# A nanobody against an archaeal AraC effector-binding domain

This site on an archaeal AraC effector-binding domain-containing protein posed a problem of mixed chemistry. Aromatic and aliphatic side chains lay among glutamates, lysines and loop backbone, so a binder had to cover greasy surface without stranding polar groups away from water.

Target sequence: MMSDKIKVRLKKLDTMRTAFFHSLSNTPEEDAWNRAESWAKEKGLLHMDSSIRIFGRNIYPTENPEPHGYGIYITIPPNTEVESEVPVRSVPGGLYAVAKCNGLEEMSIIWPGLWKWVENSEYQYIGETKGEYGFELGFEEYINWYSTIVDKSESKMLFDLMLQLKEE

Starting nanobody: QVQLQESGGGLVQAGGSLRLSCAASGYTSNIALMAWYRQAPGKEREFVAAIIRPGNTEYADSVKGRFTISRDNAKNTVYLQMNSLKPEDTAVYYCAAFAYKGRNFLLYWGQGTQVTVSS

Predicted structure:
Amino acid sequence: MMSDKIKVRLKKLDTMRTAFFHSLSNTPEEDAWNRAESWAKEKGLLHMDSSIRIFGRNIYPTENPEPHGYGIYITIPPNTEVESEVPVRSVPGGLYAVAKCNGLEEMSIIWPGLWKWVENSEYQYIGETKGEYGFELGFEEYINWYSTIVDKSESKMLFDLMLQLKEE
Amino acid sequence: QVQLQESGGGLVQAGGSLRLSCAASGYTSNIALMAWYRQAPGKEREFVAAIIRPGNTEYADSVKGRFTISRDNAKNTVYLQMNSLKPEDTAVYYCAAFAYKGRNFLLYWGQGTQVTVSS
Repeated sequence: MMSDKIKVRLKKLDTMRTAFFHSLSNTPEEDAWNRAESWAKEKGLLHMDSSIRIFGRNIYPTENPEPHGYGIYITIPPNTEVESEVPVRSVPGGLYAVAKCNGLEEMSIIWPGLWKWVENSEYQYIGETKGEYGFELGFEEYINWYSTIVDKSESKMLFDLMLQLKEE
Repeated sequence: QVQLQESGGGLVQAGGSLRLSCAASGYTSNIALMAWYRQAPGKEREFVAAIIRPGNTEYADSVKGRFTISRDNAKNTVYLQMNSLKPEDTAVYYCAAFAYKGRNFLLYWGQGTQVTVSS
């Protein structure tokens, strides 16, 4: 009944070069973030004027369903050197179906709604499904990462959930 | 609570074909992705193929061009058409479904169906 209430927007993104950090653990979001945070702090990127964007993806292992995984993608500013041992991945440019998610508690409503919107549309999802460590589906962008994770002046995390669509 | 039921396995001669089916029941509205995995004796379970919708498929390199995954969303059923079968395709084939639960996915498995390819 209420799953058809989400608002979906179409957005065009540029391809973004990112540093990638992941964990397969019982607390994969925290563990992946701790690794990403350590790197980003060392690079001086965690400040309120920073231009970085931060994306996350669930990783669902292909061989063993447990533990679950999570990956963090941090955009790399042009003048930032990246060590050879830090994986670099792209967030692909192109057309995306996007839905706002207000807080972690909405994830279980917004994600299925976004997938259902795409399924019922004329658009075709084209994001890569099989990653190096398991299946990875759509991206979740951390919109207010500075105020919620770094300086902690806000408690409600805001996300854009996004699925890449085939362009005509 | 998703239940998966595989069918269509069996014994086949090398070069032959089989079609596997996997029907999903229960709380299927939250299924985002369905896939096939396989496990040969003494080996780890390995990815075979995945499908979200008819245009979104992934295949292991070892099966590309021989296997085709398809999905009937109205019936919540996934199929694996296996052609040009080889003895190394012998394995238990498992259906899997990725379903949303809260902020994460749950991975549900079927019981498996045996495929045996003889020389």

Every structure and every effect on binding described here came from computation rather than experiment. Each variant was built on the best design so far, the template, and compared with it. Numbering is sequential along each chain and follows no antibody scheme.

## 1. N104->D

Predicted binding after N104->D was, tentatively, unchanged. In CDR3, the asparagine had only grazed target E29 and N58. Aspartate put a like charge near E29 at no evident cost, and the starting design remained the template.

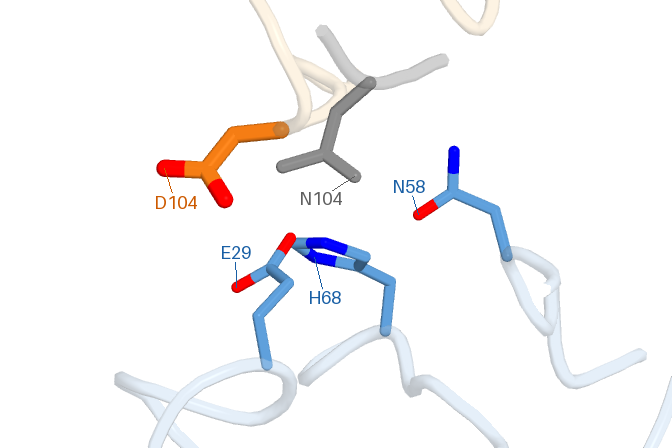
N104->D near target E29, N58 and H68, with the old side chain gray, the new one orange and target residues blue. Throughout, dashed lines are the polar contacts of just the one model drawn; the description keeps to bonds found in a majority of the models.

## 2. R53->E

R53->E was computed to be about equivalent to the template. The CDR2 arginine had rested against target E119, whereas glutamate only brushed W115 and Y125. Tolerance of a charge reversal suggested that the arginine contributed little in this pose. The substitution was not kept.

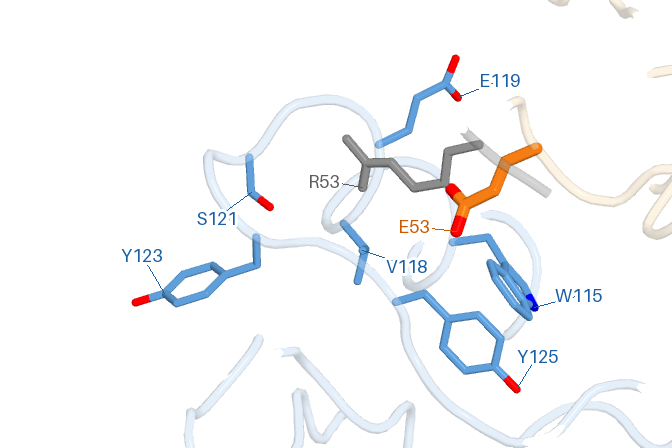
R53->E with target W115, E119 and Y125.

## 3. R53->K

With R53->K, predicted affinity roughly matched the template's. Lysine preserved the charge but left target E119 for glancing contacts with V118, Y123 and Y125. Binder Y37 gained a hydrogen bond to the backbone of target T62, without net benefit, so arginine stayed.

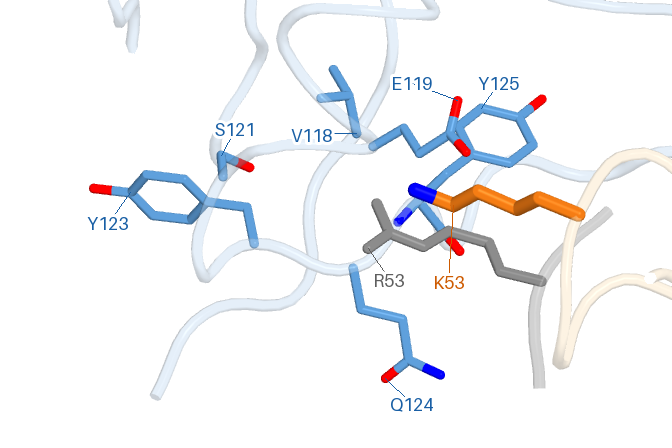
R53->K with target V118, E119, Y123 and Y125.

## 4. F98->R/N104->S

The outcome of F98->R/N104->S was a large predicted gain in binding. In CDR3, F98 had lain against target Y60 and F135; arginine kept the Y60 contact and hydrogen-bonded to the backbone of P65. Serine replaced the asparagine's marginal contacts with a hydrogen bond to target H68.

Elsewhere, binder I52 left target W115 and gained Y60 and F135, and binder Y37 bonded to the target's T62 backbone. Binder F47 and R53 lost packing against target F135 and E119, respectively. The new hydrogen bonds may have seated the nanobody better, though this variant alone could not apportion credit. Both substitutions entered the template.

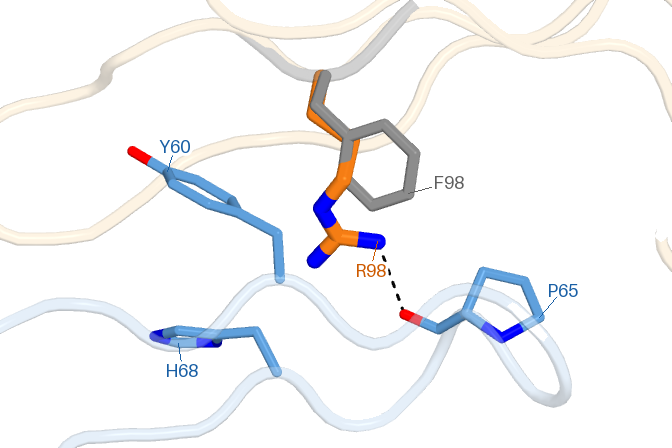
F98->R with target Y60, P65 and H68, the old binder superimposed on the new pose.

## 5. R98->V/L107->W

For predicted binding, R98->V/L107->W was strongly detrimental. Valine still touched target Y60, but its side chain could not bond to the P65 backbone. Tryptophan, also in CDR3, retained leucine's contacts with target P65 and E66 and made its own bond to that backbone.

Meanwhile, binder I52 lost target Y60, and binder N56 lost its hydrogen bond to target T129. Removing arginine was a plausible cause, but so was adding tryptophan's bulk. Neither substitution was retained.

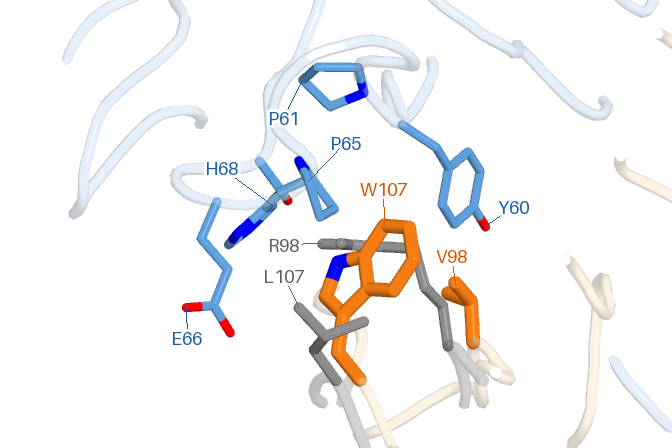
R98->V/L107->W with target Y60, P65 and E66.

## 6. G102->L

The modelled interface after G102->L was plausibly as stable as before. This CDR3 glycine had skimmed target L104, M107 and S108, while leucine reached E105. Binder N30 picked up target S108, but binder Y100 lost S108 and P112. The exchanges may have cancelled out, and glycine stayed.

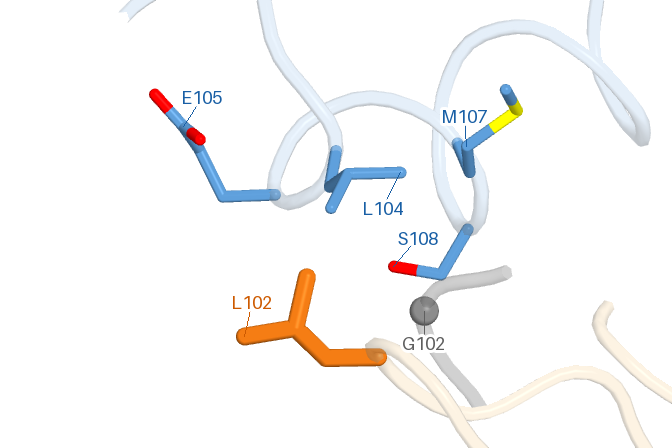
G102->L with target L104, E105, M107 and S108.

## 7. I52->W

Predicted binding after I52->W appeared unchanged. Tryptophan in CDR2 covered the same target residues as isoleucine: Y60, F135 and L137. Binder L33 and A50 both lost touch with F135, suggesting that the larger ring merely took over packing from its neighbours. The template was unaltered.

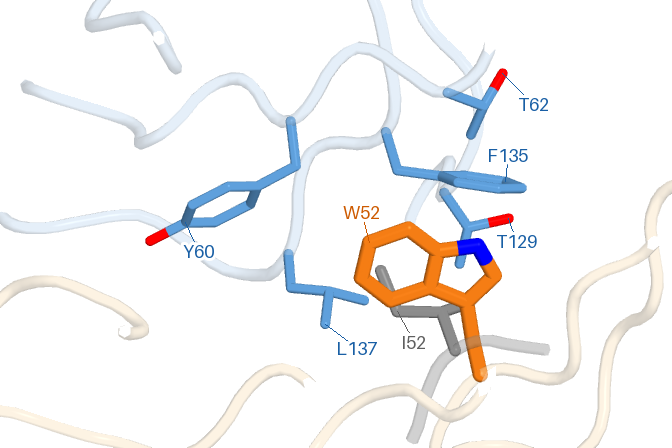
I52->W with target Y60, F135 and L137.

## 8. A50->F

A50->F was predicted to bind more weakly than the template. Both side chains met target F135 from CDR2, but with phenylalanine, binder I52 lost target Y60 and binder N56 lost its bond to target T129. The ring probably crowded a space that a methyl group already suited, and it was discarded.

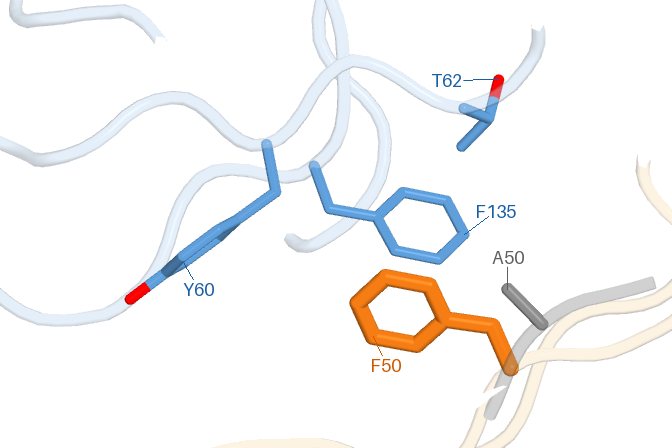
A50->F with target Y60, T62 and F135.

## 9. R103->Y

With R103->Y, computed affinity fell below the template's. The CDR3 arginine had contacted target E29 and L104 while its backbone bonded to target N58. Tyrosine retained only L104. The phenol apparently served the hydrophobic part of this patch but fitted its polar groups poorly, so arginine stayed.

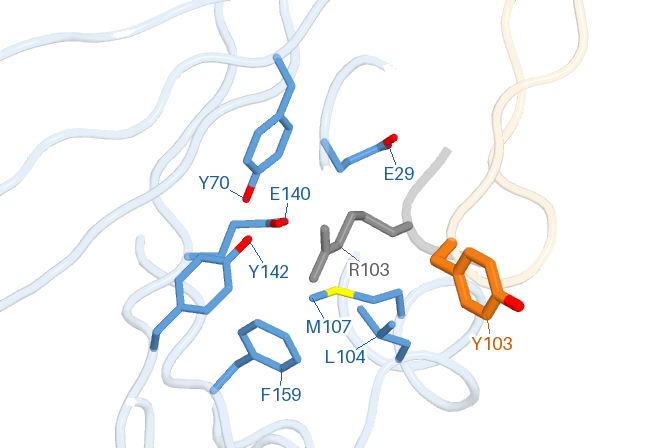
R103->Y with target E29, Y70, L104 and E140.

## 10. R53->K

On the current template, R53->K produced a large predicted loss of binding. Arginine now lay against target W115 and formed a salt bridge with E119. Lysine still touched E119 but hydrogen-bonded to the backbones of V118, S121 and Y123.

The pose shifted: binder A32 and I52 gained target W115, while framework Y37 lost its hold on target T62 and P65. A substitution that had been neutral in variant 3 was thus rejected, probably because arginine had acquired a role in the rearranged interface.

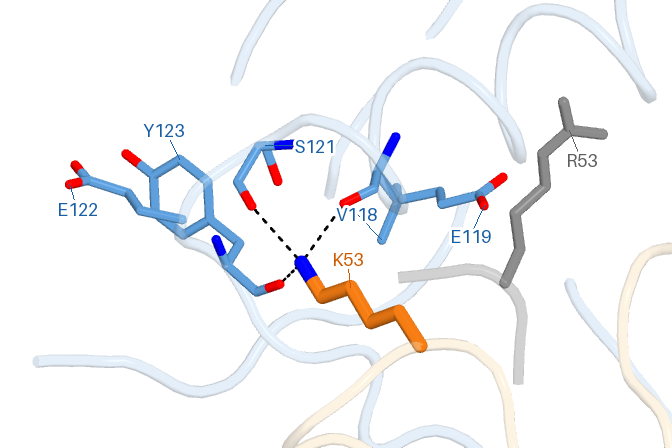
R53->K with target V118, E119, S121 and Y123, the old binder superimposed on the new pose.

## 11. I52->L

As far as predicted binding went, I52->L was beneficial. Leucine held on to target F135 and L137 and exchanged Y60 for T129, while binder Y100 gained packing against target W115. Moving the branch point outward, at the same volume, may have improved the fit against this target loop. Leucine joined the template.

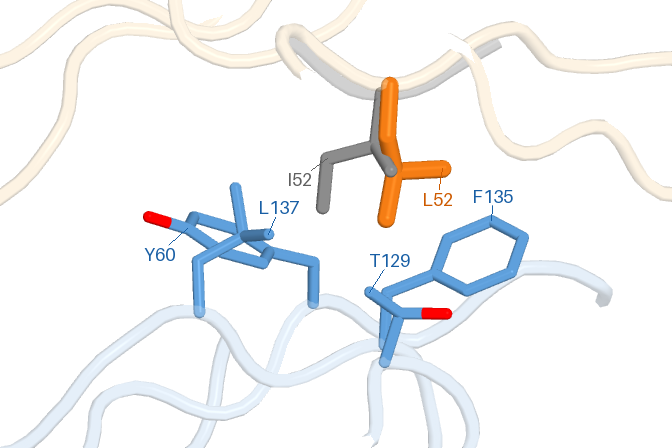
I52->L with target Y60, T129, F135 and L137.

## 12. P54->V

The modelled interface after P54->V was plausibly much less stable. The CDR2 proline had nestled against target W115, Y125 and L137; valine kept the aromatics but traded L137 for E119. Binder L52 also lost target F135, and binder E58 lost its salt bridge to target K130. Proline's constrained backbone may have organized the whole loop, and it stayed.

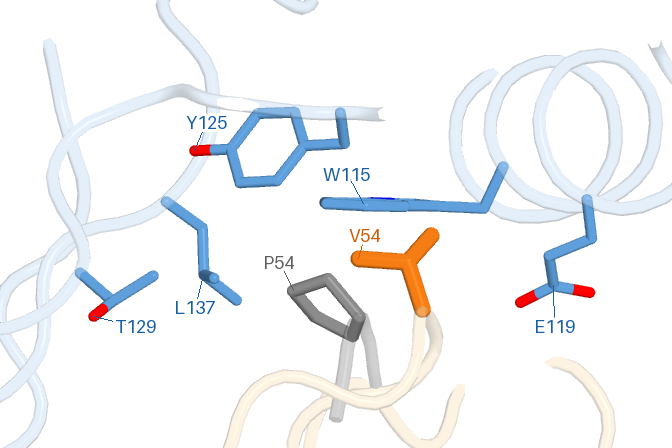
P54->V with target W115, E119, Y125 and L137.

## 13. L52->K

Computed binding after L52->K was, tentatively, unchanged. Lysine preserved the packing against target F135 and L137, presumably through its methylenes, and hydrogen-bonded to Y125. The pose shifted, with binder P54 leaving target W115 and L137 for L163, and binder Y37 bonding to target Y60. Gains and losses seemed to balance, and leucine was retained.

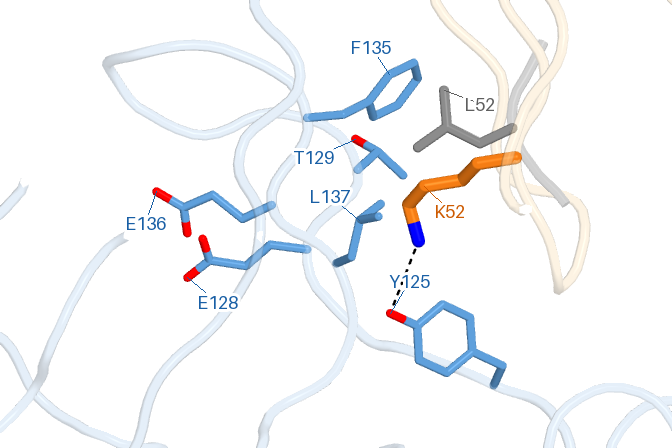
L52->K with target Y125, T129, F135 and L137.

## 14. F105->L

F105->L was predicted to bind far more strongly than the template. The CDR3 phenylalanine had touched target N58, Y60 and H68. Leucine kept only Y60, but added a hydrogen bond to it through its own backbone.

Nearby, binder R103 gained a salt bridge to target E29, a hydrogen bond to Y70 and packing against M107. The smaller side chain probably let CDR3 settle more favorably, outweighing the packing lost by binder L33 and R98 against target Y60 and P65, respectively. This variant became the template.

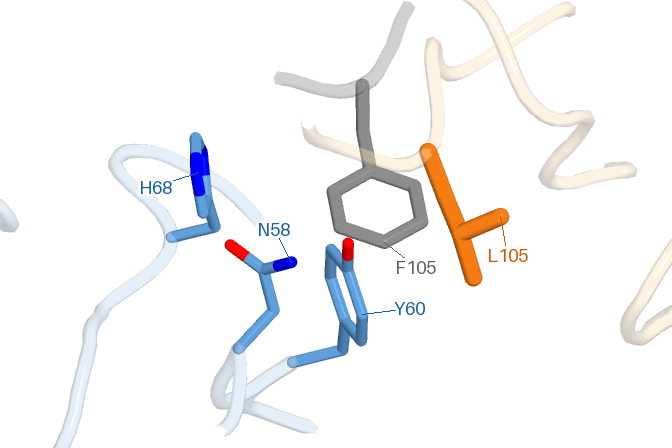
F105->L with target N58, Y60 and H68.

## 15. S104->N

With S104->N, expected affinity about matched the template's. Serine and the original asparagine both leaned against target H68. This reversion suggested that F98->R had supplied most of the gain in variant 4, although the surroundings had since changed. Serine stayed.

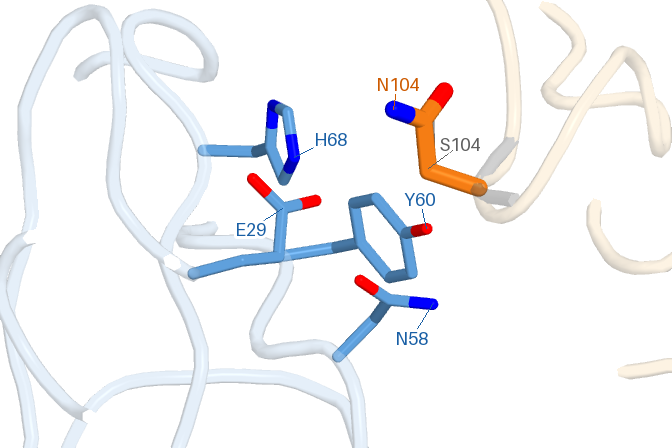
S104->N with target E29, N58, Y60 and H68.

## 16. R103->H

R103->H brought no real change in predicted binding. Histidine gave up arginine's salt bridges to target E29 and E140 and its hydrogen bonds to Y70 and Y142. However, it hydrogen-bonded to E29 and preserved both the backbone bond to N58 and the packing against L104 and M107.

Tyrosine had lost E29 and N58 on an earlier template, so those partners may matter more than a full positive charge. The contacts did not explain why the lost bonds cost so little. Arginine was kept.

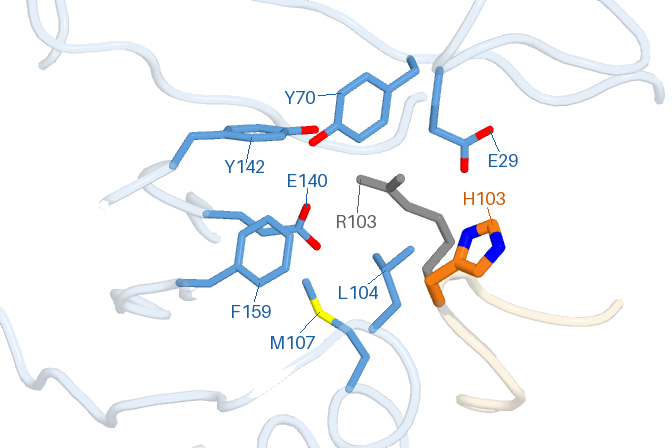
R103->H with target E29, Y70, M107, E140 and Y142.

## 17. E58->M

For predicted binding, E58->M was detrimental. The CDR2 glutamate had touched target F135 and formed a salt bridge with K130, whereas methionine kept only F135. Hydrophobic contact apparently could not replace the charge pair, and the substitution was dropped.

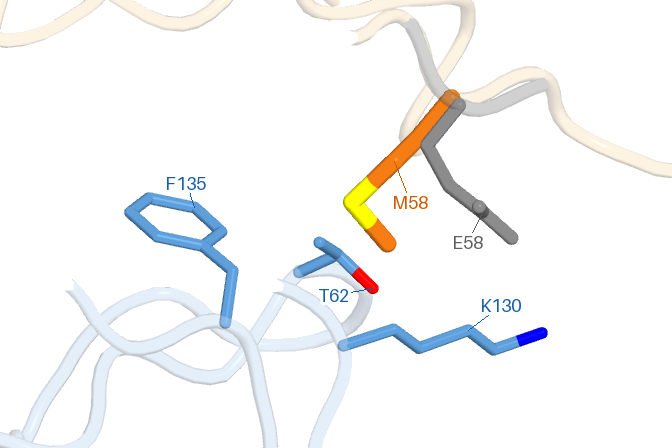
E58->M with target T62, K130 and F135.

## What the target wants from a binder

The best design was variant 14, carrying I52->L/F98->R/N104->S/F105->L. It was predicted to bind far better than the start, with a confidently modelled interface.

Final nanobody: QVQLQESGGGLVQAGGSLRLSCAASGYTSNIALMAWYRQAPGKEREFVAAILRPGNTEYADSVKGRFTISRDNAKNTVYLQMNSLKPEDTAVYYCAARAYKGRSLLLYWGQGTQVTVSS

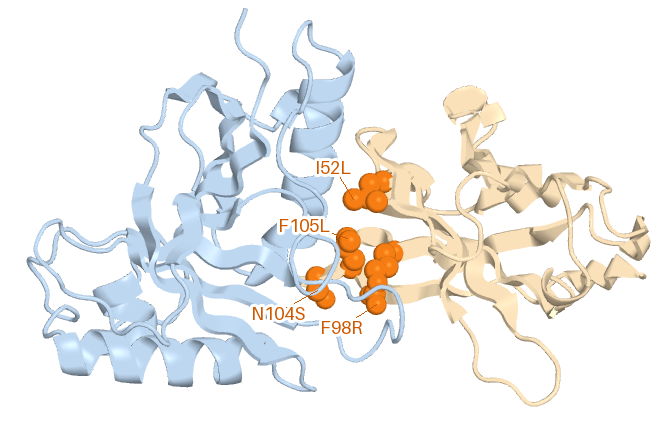
The whole final complex, with the target pale blue, the binder pale orange and side chains that differ from the start as orange spheres.

In CDR3, the predictions favored arginine at 98, reaching across target Y60 to the P65 backbone, and leucine over phenylalanine at 105. Position 103 suited arginine or histidine, each able to bond to target E29 while packing against L104 and M107. Binder Y100 covered target W111, P112 and W115, and framework Y37 held the target loop at T62, though neither was varied. Binder positions 102 and 104 tolerated the substitutions tried.

In CDR2, the predictions favored a small residue at 50 and leucine at 52 against target F135, with lysine a comparable alternative at 52. They also favored proline at 54 and complementary charges, with binder R53 facing target E119 and binder E58 facing target K130.

The models argued against phenylalanine at binder position 50, valine at 54, methionine at 58, tyrosine at 103 and the pair R98->V/L107->W. Once binder R53 had formed its salt bridge, even lysine there was a substitution to avoid.